The target is a DUF7716 domain-containing protein from Bacillota.

Target sequence: MGKLIELREVLLNATDFNWEDSLFLSSSEKWSLSSQCFLFNLDDLEDDEDLPKFAIDSDFIYVLSMADVQDIVDNAQQQLLKCSELELFQAFHYYIKNDAFISFT

Starting antibody Fv, with the heavy chain (HC) and light chain (LC) each numbered sequentially: VH: EVQLVQSGAEVKKPGASVKVSCKASGYISTSYAYHWVRQAPGQGLEWIGGIIIGLGKAVYRRKFQGRVTMTADTSTSTVYMELSSLRSEDTAVYYCARSEGLSPDEVWGQGTLVTVSS VL: DVQVTQSPSSLSASVGDRVTITCRSSQSSDDEYNLVSISWYLHKPGKAPQLLIYETSSRYSGVPDRFSGSGSGTDFTLTISSLQPEDFATYYCMQHLGNLYTFGQGTKVEIK

All structures and changes in binding described here are predictions, not measurements.

## Round 1: HC P104I

With HC P104I installed, the Fv is predicted to be an equivalent binder. The proline, in CDR-H3, makes only glancing contact with target K82, and isoleucine does the same. Neither side chain appears to contribute much to the interface, and the starting design remains the reference.

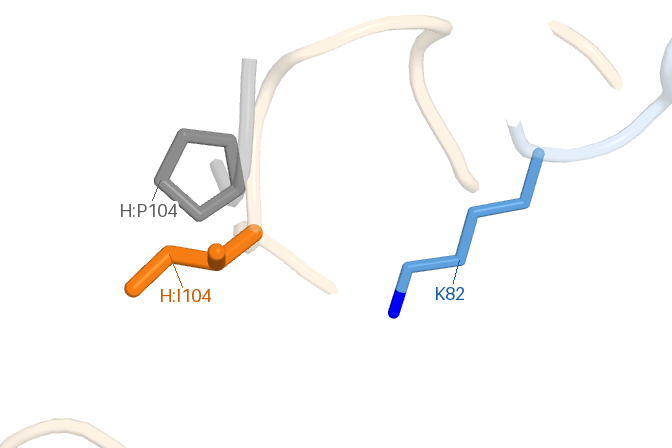
HC P104I beside target K82, with the old side chain in gray, the new one in orange and the target in blue. Throughout, dashed lines are the polar contacts of just the one model drawn; the text goes by what most predictions agree on, which may be fewer bonds.

## Round 2: HC G101Q

The binder is changed by HC G101Q, and a large enhancement of predicted binding follows. Glycine at this CDR-H3 position offers only a backbone-to-backbone hydrogen bond with target C83. Glutamine keeps that bond, packs against target Q77, and hydrogen-bonds to the Q77 side chain and the backbones of target Q77 and L80. Its amide can both donate and accept hydrogen bonds, which probably suits the polar groups available where the target helix gives way to a loop.

Nearby, HC L55 gains contact with target Q78 and the HC E100 backbone bonds to target K82. HC S99 loses its bond to the target L81 backbone, and LC E55 its packing against target E85. The variant becomes the reference.

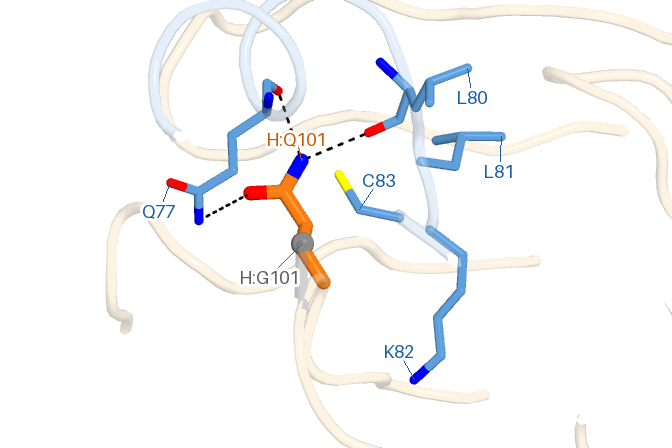
HC G101Q with target Q77, L80, L81, K82 and C83.

## Round 3: LC N99R

According to the prediction, LC N99R makes the binder far worse at holding the target. In CDR-L3, the asparagine hydrogen-bonds to the backbones of target Q79 and L81 and rests against L80 and L81. Arginine gives up these contacts and lies against target F104 and T105 instead. It is probably too long to reproduce the close fit of the short amide, and added packing by LC E55 and LC H96 does not compensate. The reference is unchanged.

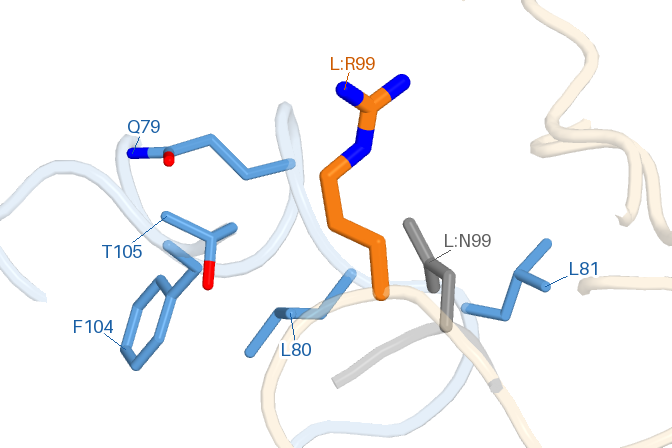
LC N99R with target Q79, L80, L81, F104 and T105.

## Round 4: HC I52N and LC T56I

Together, HC I52N and LC T56I are expected to weaken binding. HC I52, in CDR-H2, packs against target L80 and L81, whereas asparagine only grazes L81. HC W47 and LC Y101 also lose their packing against that leucine. LC position 56, in CDR-L2, has no stable target contact with either side chain. Lost hydrophobic contact around target L81 is the likelier cause, although this round does not separate the substitutions. Neither is kept.

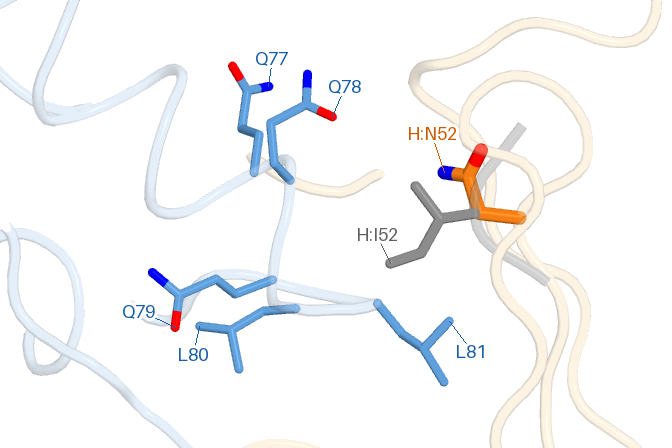
HC I52N with target Q77, Q78, Q79, L80 and L81.

## Round 5: HC L55V

With HC L55V in place, the Fv is modelled as a superior binder. Both leucine and valine at this CDR-H2 position lie against target Q78, so the contacts do not explain the gain. A shorter side chain may simply be easier to accommodate there. HC L55V joins HC G101Q in the reference.

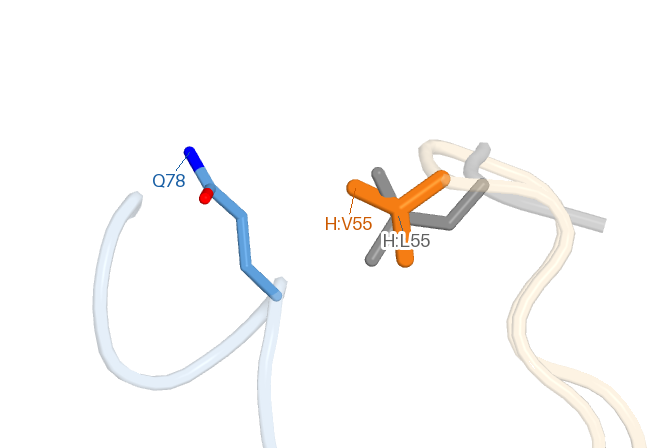
HC L55V beside target Q78.

## Round 6: HC L102S

The substitution HC L102S is made, and the computed result is a severe impairment of binding. This CDR-H3 leucine sits against target V73, Q77, C83 and L88, a largely nonpolar patch. Serine leaves the patch and only brushes target K82. The neighboring HC Q101 also rearranges its contacts, losing its hydrogen bond to the target Q77 side chain. Serine is probably too small and polar to replace the leucine packing, and the reference retains HC L102.

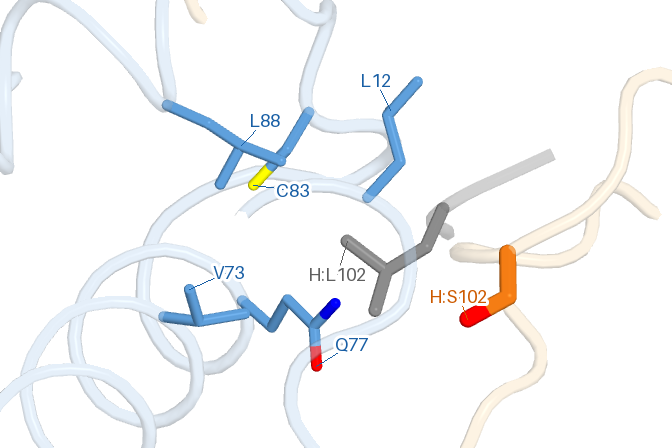
HC L102S with target L12, V73, Q77, C83 and L88.

## Round 7: HC E100H and LC Y33N

In the prediction, HC E100H and LC Y33N together make the binder better at holding the target. HC position 100, in CDR-H3, bonds to target K82 through its backbone both before and after the change. In CDR-L1, LC Y33 lies against target Q90, while asparagine has no persistent contact. Elsewhere, HC S31 gains a hydrogen bond to target Q77, and HC L102 loses contact with target L88.

These shifts do not clearly account for the improvement, and neither substitution can be credited alone. Both are carried into the reference.

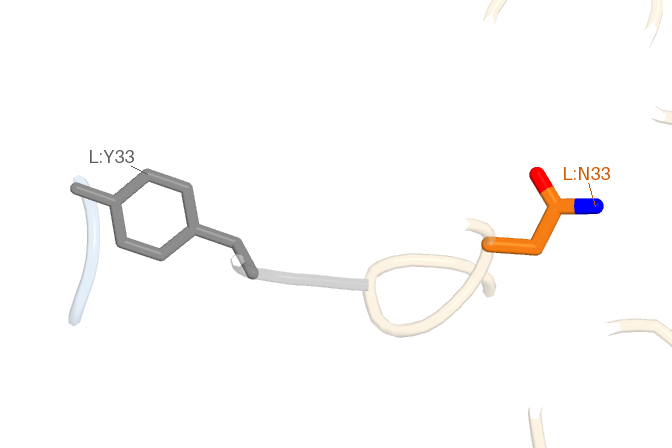
LC Y33N, with the previous binder laid onto the new pose and no target residue near enough to be drawn.

## Round 8: HC A33F and HC H100D

HC A33F combined with HC H100D is expected to weaken binding greatly. In the reference, HC A33 of CDR-H1 packs against target L81, and the HC H100 backbone bonds to target K82. The variant cannot be placed reliably on the target, so its contacts are unknown. Phenylalanine may crowd the space that alanine leaves for target L81, but an effect of the aspartate cannot be excluded. The pair is dropped.

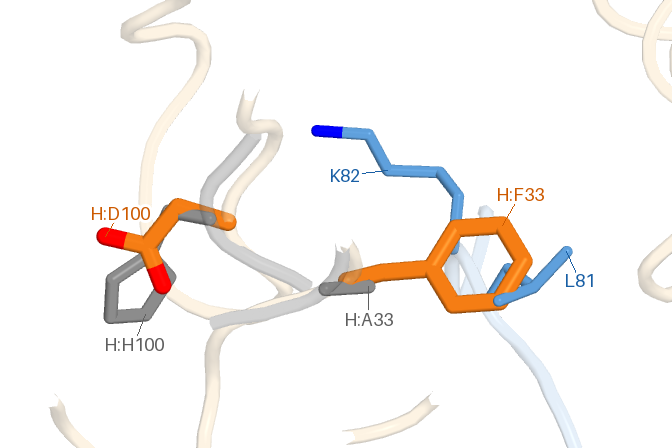
HC H100D and HC A33F with target L81 and K82, the variant laid onto the earlier design's pose.

## Round 9: HC S31N and HC L102R

Carrying HC S31N and HC L102R, the Fv is predicted to be a far inferior binder. In CDR-H1, asparagine preserves the serine's hydrogen bond to target Q77. Arginine bonds to target Q77 and the target L12 backbone and packs against Q77 and L88, but lacks the leucine's contacts with target V73 and C83. HC Q101 again loses its bond to the target Q77 side chain.

Placing a charge in a mostly nonpolar patch plausibly costs more than the new hydrogen bonds return, though the arginine is not tested alone. The reference stands.

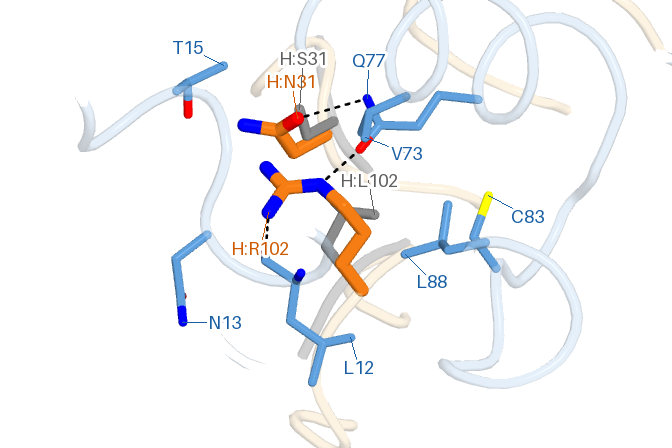
HC L102R and HC S31N with target L12, N13, T15, V73, Q77, C83 and L88.

## Round 10: HC Y34M and HC G50I

The binder receives HC Y34M and HC G50I, and a large impairment is predicted. HC Y34 in CDR-H1 and HC G50 in CDR-H2 each make only marginal contact with target L81. No dependable model of the variant complex emerges, so the cause is uncertain. Isoleucine may not fit where glycine sits, or replacing the tyrosine may disturb the support for CDR-H1. Neither substitution is retained.

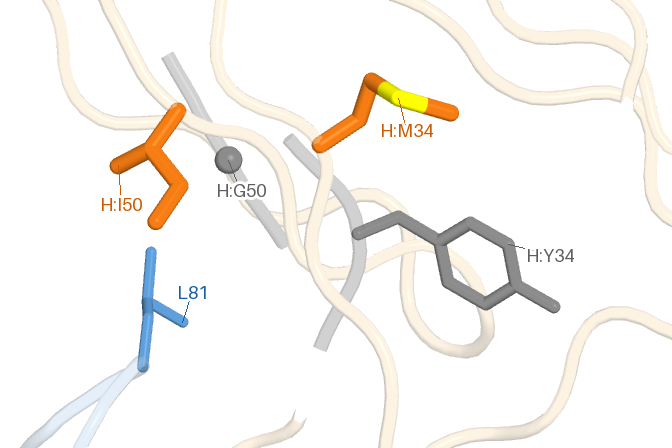
HC G50I and HC Y34M near target L81.

## Round 11: HC I51Y

By the calculation, HC I51Y makes the binder neither better nor worse at holding the target. Isoleucine and tyrosine at this CDR-H2 position both lie at the fringe of target L81, which may explain why the larger ring is tolerated. LC L35 gains packing against target E87 and Q90 without evident benefit. The reference keeps HC I51.

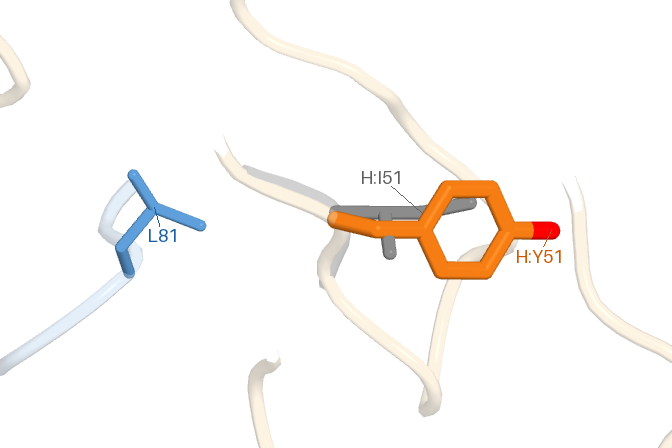
HC I51Y near target L81.

## Round 12: HC S31K and HC L102S

HC S31K with HC L102S is expected to weaken binding sharply. Lysine keeps the hydrogen bond to target Q77 and adds a salt bridge with target D74. Serine at HC position 102 also bonds to target Q77, but the leucine's packing against V73, Q77 and C83 disappears, as does the bond from HC Q101 to the Q77 side chain.

Since HC L102S alone causes a large predicted loss in round 6, it probably dominates here, and the salt bridge does not rescue it. The pair is not carried forward.

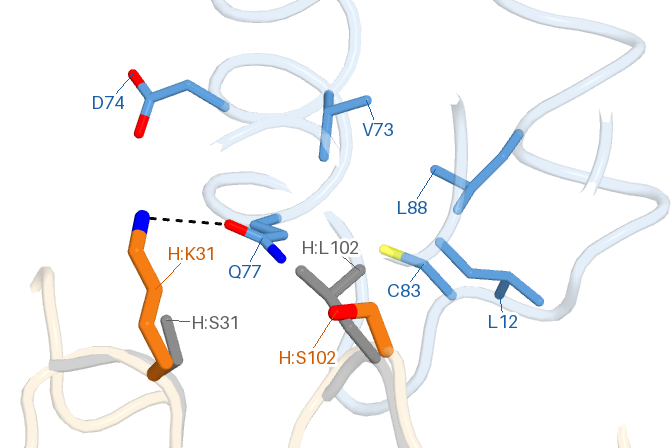
HC L102S and HC S31K with target L12, V73, D74, Q77, C83 and L88.

## Round 13: HC V55N

With HC V55N installed, the Fv is computed to be an equivalent binder. Valine's packing against target Q78 is exchanged for a hydrogen bond to the backbone of the same residue. Valine outranks leucine and asparagine roughly matches valine, which suggests that compactness matters more here than hydrophobicity. HC V55 stays in the reference.

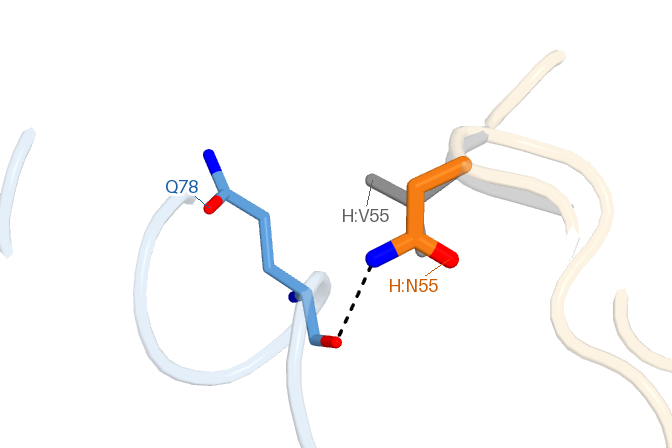
HC V55N beside target Q78.

## Round 14: HC L102M and LC Y101F

The binder is altered by HC L102M and LC Y101F, and modelled binding is impaired. Methionine keeps the leucine's contacts with target V73, Q77 and C83 and also reaches L12 and L88. In CDR-L3, phenylalanine keeps the tyrosine's packing against target L81 and adds K82.

The broader contacts do not explain the loss. The cost of ordering a flexible methionine or the removal of the tyrosine hydroxyl could contribute, but the two are not separated. The reference is unchanged.

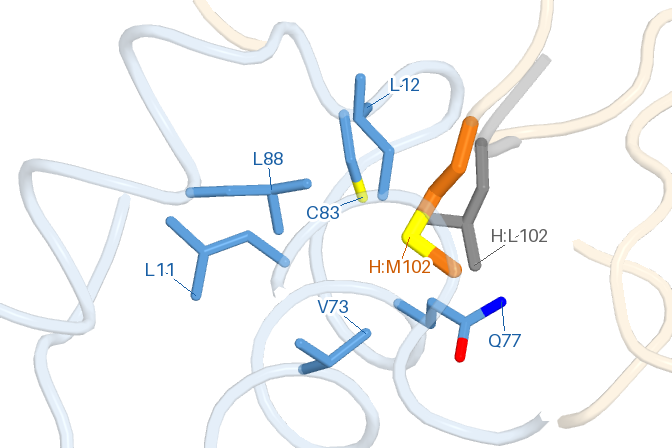
HC L102M with target L11, L12, V73, Q77, C83 and L88.

## Round 15: HC I52N

According to the prediction, HC I52N alone makes the binder much worse at holding the target. Isoleucine packs against target Q79, L80 and L81 in the reference, and asparagine trades this for a hydrogen bond to the target Q77 backbone. HC W47 and LC N99 also lose their packing against target L81, while LC E55 and LC H96 gain bonds to the target backbone.

This supports the inference from round 4 that the target leucines need a nonpolar partner at HC position 52. The isoleucine is retained.

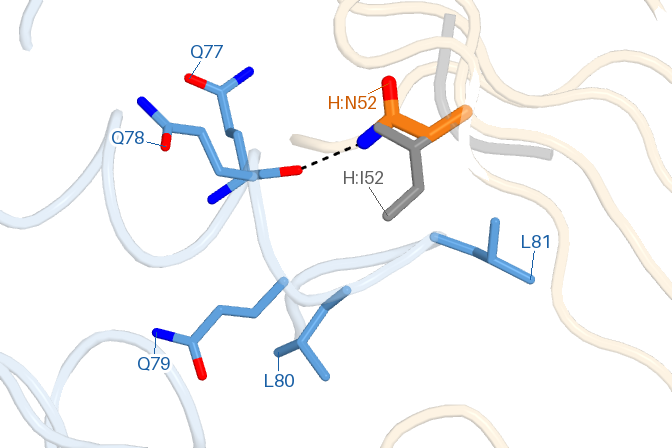
HC I52N beside target residues Q77 through L81.

## Round 16: HC G50T and HC S99T

HC G50T and HC S99T are together expected to weaken binding severely. In the reference, HC G50 only skims target L81, and HC S99 of CDR-H3 lightly touches target L81 and K82. The variant has no reliable bound model to inspect. As in round 10, a branched side chain replaces the glycine, so crowding is a plausible cause, although both rounds include a second substitution. The pair is not kept.

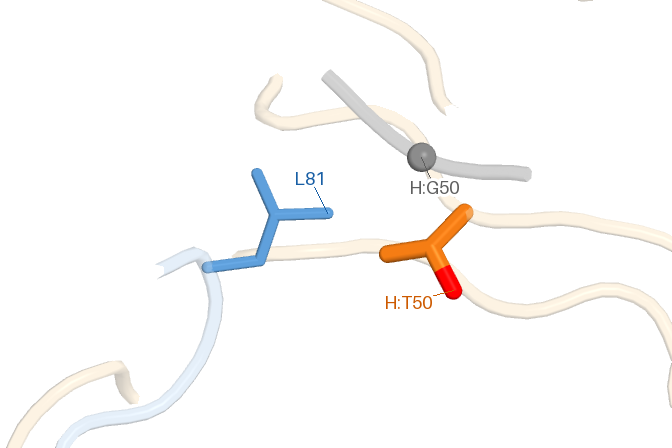
HC G50T near target L81.

## Final design

The best design overall is the reference from round 7, which carries HC L55V, HC E100H, HC G101Q and LC Y33N. It is predicted to bind far better than the starting design, and its interface is modelled with confidence.

Final sequence: VH: EVQLVQSGAEVKKPGASVKVSCKASGYISTSYAYHWVRQAPGQGLEWIGGIIIGVGKAVYRRKFQGRVTMTADTSTSTVYMELSSLRSEDTAVYYCARSHQLSPDEVWGQGTLVTVSS VL: DVQVTQSPSSLSASVGDRVTITCRSSQSSDDENNLVSISWYLHKPGKAPQLLIYETSSRYSGVPDRFSGSGSGTDFTLTISSLQPEDFATYYCMQHLGNLYTFGQGTKVEIK

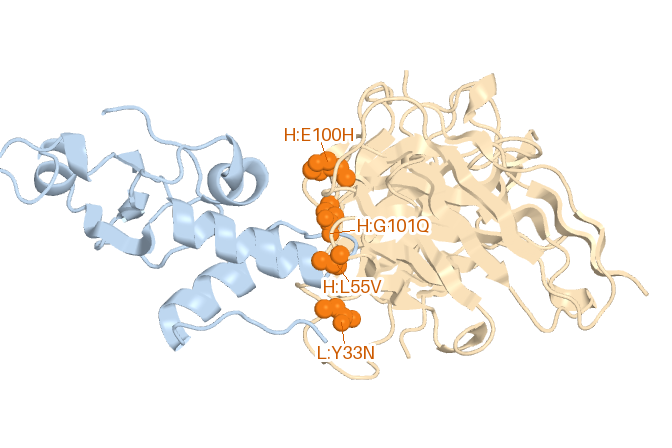
The whole final complex, with the target in pale blue, the binder in pale orange and the side chains that differ from the start as orange spheres.

## What the target wants from a binder

The predictions favor a binder that grips target Q77 through C83 with both nonpolar packing and hydrogen bonds to the backbone. Target L81 is central, surrounded by HC A33, HC H35, framework residue HC W47, HC I52, LC N99 and LC Y101. Aliphatic side chains are favored at HC I52, against target L80 and L81, and at HC L102, against target V73, Q77 and C83. Neutral amides suit the target backbone: glutamine at HC position 101 gives the largest predicted gain, and asparagine is strongly preferred to arginine at LC position 99.

Beside target Q78, HC position 55 does best with a compact residue, either valine or asparagine. HC H100 and LC N33 are supported only as a pair, while HC positions 51 and 104 are indifferent to the substitutions tried.

The predictions argue against polar or charged replacements at HC positions 52 and 102, even when these add hydrogen bonds. They also suggest keeping HC A33 and HC G50 small and avoiding the combination of HC L102M and LC Y101F, although that evidence comes only from paired substitutions. Added contacts alone do not reliably improve predicted binding, and the favored designs preserve the close fit around target L81 and Q77.